# Fitting a helical minibinder to phosphatidylglycerophosphatase A

A helical surface that mixes greasy side chains with hydroxyls, amides and charges poses an awkward problem: a binder must cover the nonpolar parts without stranding polar groups that give up their water. Here the surface belonged to phosphatidylglycerophosphatase A from Bacilli, and the binder had 82 residues. All structures and binding changes below were computed, not measured.

Target sequence: MVQSSSKLHKVALERLKERGVSLEEIAELVYDLQKPYIADISMEICVENVRSVIKKREVQNTILTGIELDVLCEQGKLSSPLQEIIQEDEGLYGIDEILALSIVNVYGSIGFTNYGFLDKTKPKLISKLDDHQNKDQTHTFLDDIVGAIAAAAASRLAHDDPGISDIMK

Starting binder: NEARRYIRRMMRDIKYNLNMMMRLANASDDPRSEIYKVIIRRFRERLDDLRRNADEIDDEELIQALQELEMLAMILFRIMRQ

The binder presented helices 1 and 3 to the target. Each candidate carried a set of edits and was compared with the reference, the best design up to that point.

## The two contact helices

The first candidate combined Arg9Glu, Arg23Met and Phe77Tyr. Arg9 had grazed target His159, and Phe77 lay on target Thr113 and Gly116. Arg23 had hydrogen-bonded to the target's Tyr37 and the backbone of Asp32 and Leu33. Taken together, the edits appeared to disfavor binding in the model. Tyr77 added backbone hydrogen bonds, but Glu9 made no lasting contact and Met23 merely rested on target Tyr37 and Phe117. Losing the arginine's hydrogen bonds probably outweighed the gain.

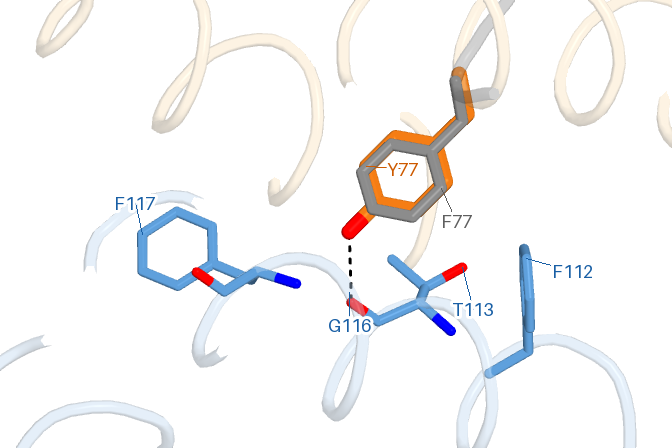
Phe77Tyr beside target Thr113, Gly116 and Phe117, with the old side chain gray, the new one orange and the target blue. Dashes in these pictures mark polar contacts in a single prediction; the discussion ignores those that don't recur across predictions.

Next came Tyr16Phe, Asn17Ser and Asn19Gln. Tyr16 had hydrogen-bonded to target Gln34 and Asn114, Asn17 to target Ser109 and Thr113, and Asn19 leaned on target Tyr37. Modeling suggested that the binder lost a great deal of affinity. It could not be placed reliably, although removing the tyrosine hydroxyl and shortening the asparagine would plausibly undo that polar network.

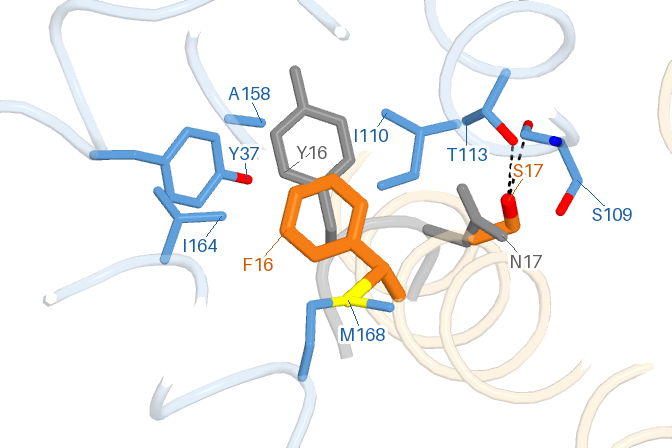
Tyr16Phe and Asn17Ser near target Tyr37, Ser109, Ile110 and Thr113.

Asp13Val, Asn17Gln and Phe77Glu changed Asn17 and Phe77 again, along with an aspartate that touched target Ile110 and hydrogen-bonded to His159. This set seemed to hurt predicted binding badly. No trustworthy pose emerged. Placing a carboxylate where a ring had packed may have been costly, but the other edits were also suspects.

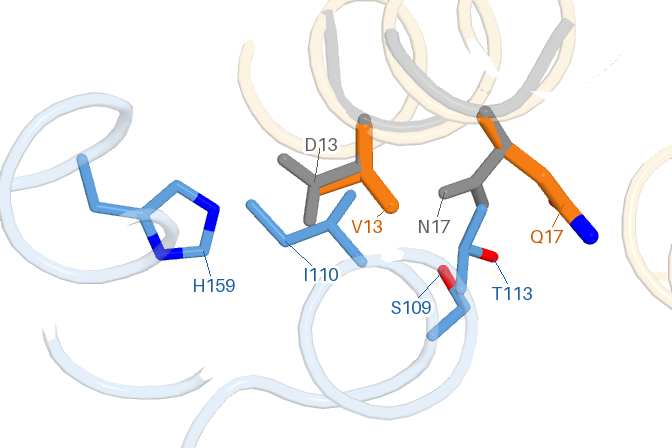
Asn17Gln and Asp13Val, laid onto the earlier pose, near target Ser109, Ile110, Thr113 and His159.

## Helix 3 over target Gly116

In Met10Lys, Phe77Met and Arg78Ser, only Phe77 had held steady contacts, with target Thr113 and Gly116. The binder bearing these edits was predicted to stick better than the reference, and replaced it. Met77 covered the same residues, while Lys10 and Ser78 stayed clear. A flexible chain may fit over glycine more easily than a rigid ring, though the contacts alone did not explain the gain.

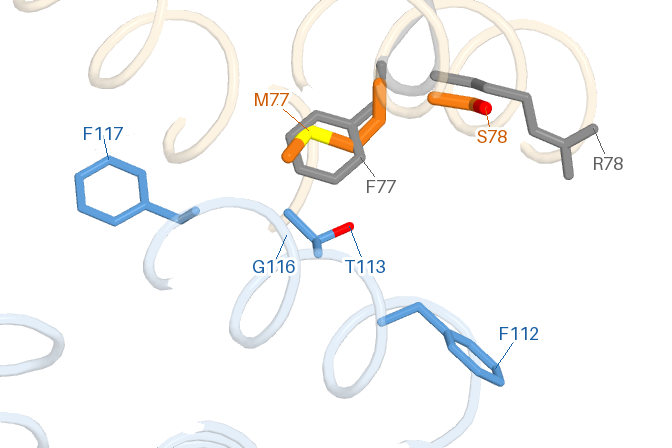
Phe77Met and Arg78Ser near target Phe112, Thr113, Gly116 and Phe117.

Asn19Ser, Met77Thr and Met80Trp followed, replacing that methionine, the asparagine on target Tyr37 and a methionine that brushed target Lys120. Against the reference, this variant lost heavily on predicted affinity. Ser19 gained a hydrogen bond to Tyr37 and Trp80 still only brushed Lys120, but Thr77 lost contact, and binder Arg81 left target Gly116. Threonine was probably too short to hold this helix down.

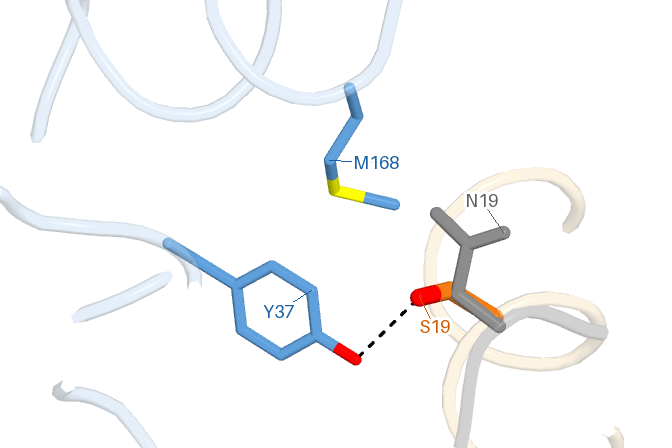
Asn19Ser with target Tyr37 and Met168.

## The target's C-terminal stretch and the Tyr37 side

The next edits were Lys15Trp, Arg51Val and Ile79Glu. Of the old residues, only Lys15 had touched the target, at Met168. The predicted change in binding was an increase, and this candidate became the reference. Trp15 lay against target Ile164 and Ile167, Val51 reached Met168, and Glu79 made no steady contact. Nonpolar side chains in place of charged ones likely suited this greasy stretch.

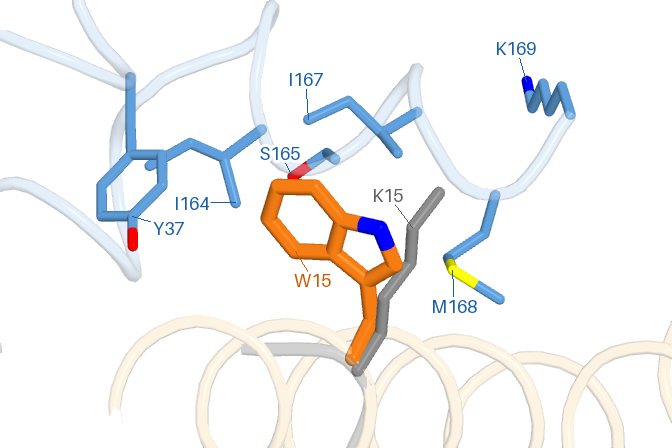
Lys15Trp among target Tyr37, Ile164, Ile167 and Met168.

Met11Ile, Trp15Phe and Arg23Ala altered that tryptophan, a methionine on target Met168 and the arginine bonded to the target backbone. Together they appeared strongly unfavorable for modeled binding. Ile11 and Phe15 still found nonpolar partners, but Ala23 scarcely reached the target, and binder Tyr16 stopped packing against target Gln34 and Tyr37. The missing arginine was the likeliest cause.

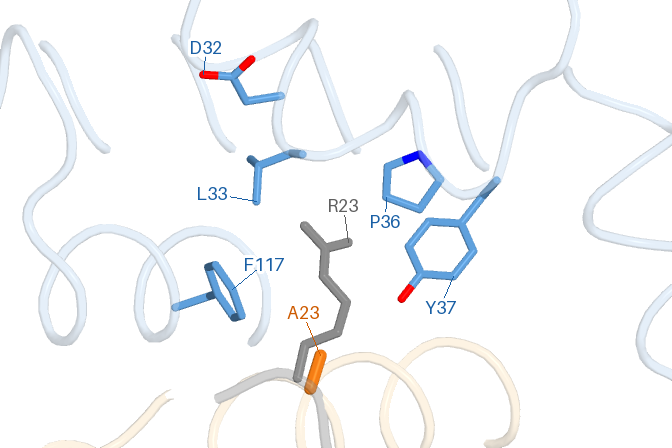
Arg23Ala facing target Asp32, Leu33, Pro36, Tyr37 and Phe117.

Leu24Thr, Leu47Ile and Val51Ile came next. Leu24 had rested on target Phe117 and Lys120, Val51 on Met168, and Leu47 had no steady partner. Modeling suggested a large loss of affinity. Thr24 kept its partners, Ile47 had none, and Ile51 only skimmed target Ile167. Binder Tyr16, Met20 and Met77 each shed some packing, so the added β-branching may have disturbed how the helices sat.

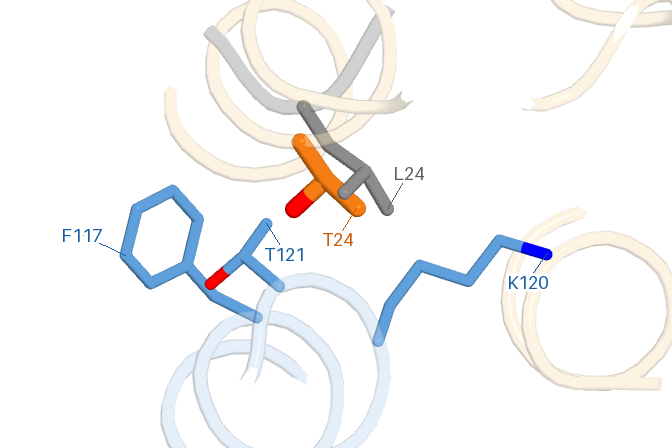
Leu24Thr beside target Phe117, Lys120 and Thr121.

## The end of helix 3 and the middle of helix 1

Arg8Glu and Val38Glu, both at positions without steady target contact, accompanied Arg81Met. Arg81 had lain over target Gly116 and formed a salt bridge with Asp119. The set seemed to help predicted binding and was carried into the reference. Met81 gave up the salt bridge but covered target Phe112 as well as Gly116. Nonpolar burial may have been worth more than an exposed ion pair, though the new glutamates, neither in contact, could have contributed through overall charge.

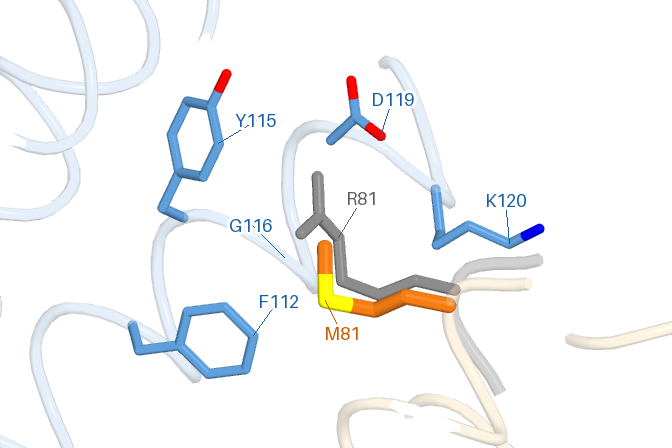
Arg81Met near target Phe112, Gly116 and Asp119.

Trp15Lys, Asn19Pro and Arg44Gln were then tried. By now Trp15, like Asn19, rested on target Tyr37, while Arg44 had no steady partner. This binder was expected to stick far less well than the reference. Lys15 turned to target Met168, Pro19 stayed on Tyr37, and binder Arg23 lost its hydrogen bond to that ring's hydroxyl. Proline lacks a backbone NH and probably distorted the helix, compounding the loss of the indole.

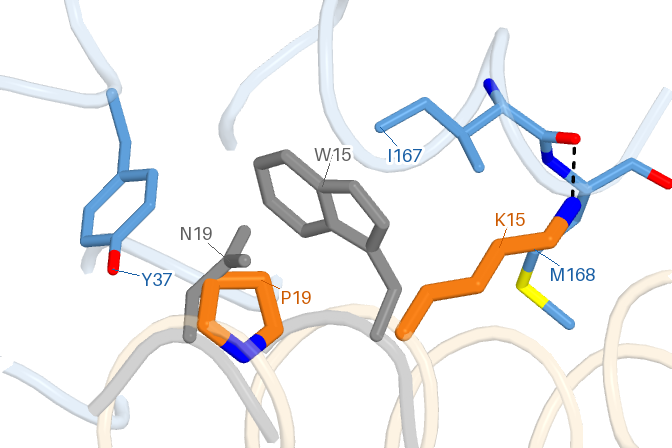
Trp15Lys and Asn19Pro with target Tyr37, Ile167 and Met168.

Arg23Val, Ser78Leu and Met81Asp replaced the hydrogen-bonding arginine, a serine grazing target Phe112 and the methionine over Phe112 and Gly116. Against the reference, the variant lost by a wide margin on computed affinity. Val23 kept only target Phe117, Leu78 had no lasting contact, and Asp81 sat near target Asp119. Charge repulsion likely added to the cost of the lost hydrogen bonds.

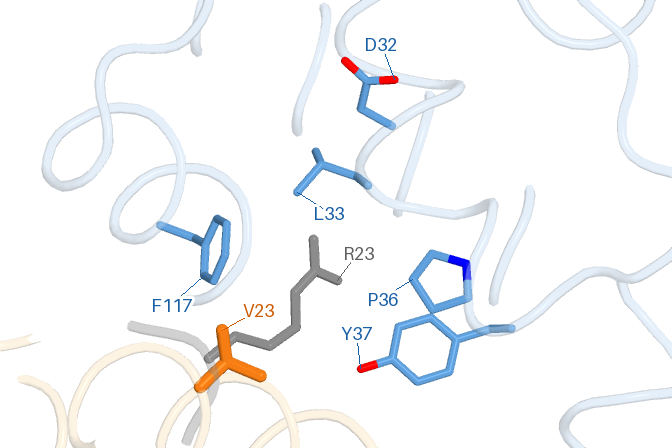
Arg23Val opposite target Asp32, Leu33, Tyr37 and Phe117.

Asp13Ile, Asn17Leu and Arg23Ile changed the residue on target Ile110, the partner of target Ser109 and Thr113, and the arginine once more. The predicted change in binding was a steep decrease. The model settled on no dependable pose, presumably in part because aliphatic side chains could not satisfy the target's hydroxyls and carbonyls.

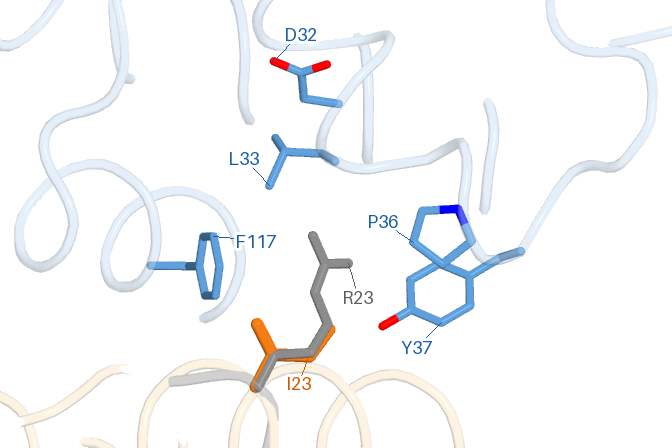
Arg23Ile, laid onto the earlier pose, near target Asp32, Leu33, Tyr37 and Phe117.

## The margins of the interface

Met21Glu, Ala27Gln and Asn53Leu involved little direct contact, with only Met21 grazing target Thr113. Taken together, they appeared to disfavor modeled binding severely. There was no reliable pose to explain why, although a charge at position 21 might have upset the binder's own packing.

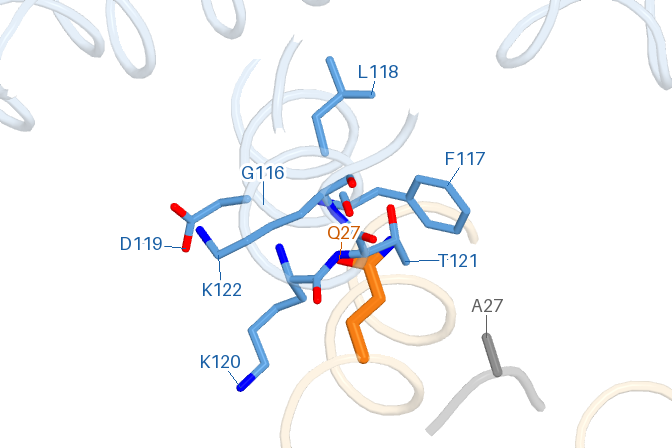
Ala27Gln, laid onto the earlier pose, near target Phe117, Lys120 and Thr121.

Arg9His, Met21Ser and Gln82Leu changed an arginine now resting on target His159, and residues that brushed target Thr113 and Lys120, respectively. Modeling suggested that the binder lost affinity. His9 and Ser21 lost touch, Leu82 remained marginal, and binder Met77 slipped off target Gly116. Binder Arg12 took over at His159, evidently without making up the difference.

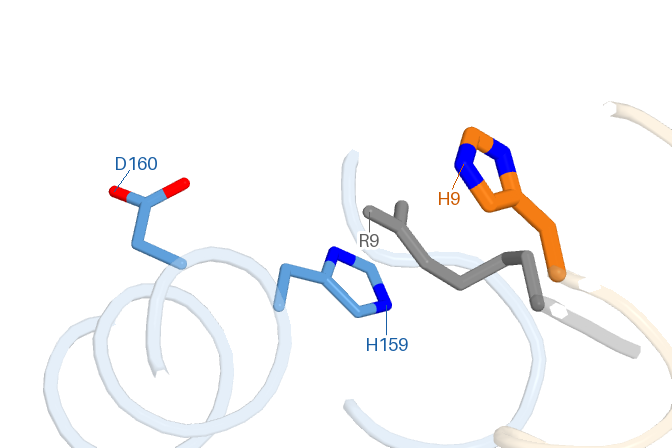
Arg9His near target His159 and Asp160.

Glu70Gln, Met81Gly and Gln82Thr all fell along helix 3 and its tail. Glu70 had hydrogen-bonded to target Ser109, Met81 covered Phe112 and Gly116, and Gln82 skimmed Lys120. The set seemed to hurt predicted binding greatly. Gln70 kept the hydrogen bond, but Gly81 barely reached the target, Thr82 did not, and binder Met74 and Met77 lost packing. Glycine probably both removed a contact and loosened the helix end.

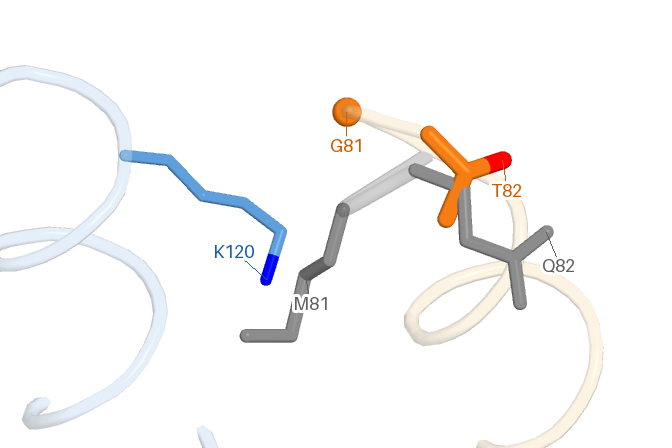
Met81Gly and Gln82Thr near target Lys120, with the old binder laid onto the new pose.

## The whole interface

The best design was the candidate that introduced Arg8Glu, Val38Glu and Arg81Met, on top of Met10Lys, Phe77Met, Arg78Ser, Lys15Trp, Arg51Val and Ile79Glu. It was predicted to bind far better than the start, with a confidently modeled interface.

Final binder: NEARRYIERKMRDIWYNLNMMMRLANASDDPRSEIYKEIIRRFRERLDDLVRNADEIDDEELIQALQELEMLAMILMSEMMQ

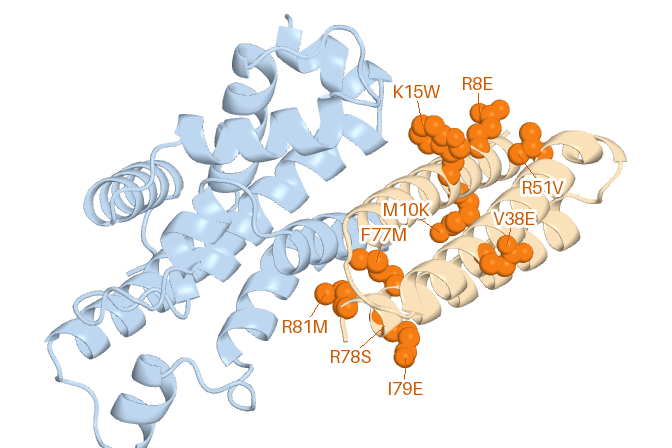
The final complex, with the target pale blue, the binder pale orange and side chains that differ from the start as orange spheres.

Because edits came in sets, single-position preferences remained inferences. The predictions favored a polar center on binder helix 1: Tyr16 for target Gln34 and Asn114, Asn17 for target Ser109 and Thr113, and Arg23 reaching the target backbone at Asp32 and Leu33. Around it they favored nonpolar cover, with binder Trp15, Met20 and Leu24 across target Tyr37 and Phe117, and long, flexible methionines at binder positions 77 and 81 over target Phe112 and Gly116. They disfavored sets that stripped the central hydrogen bonds, shortened those methionines, placed an acid beside target Asp119, or put proline or glycine into a contact helix.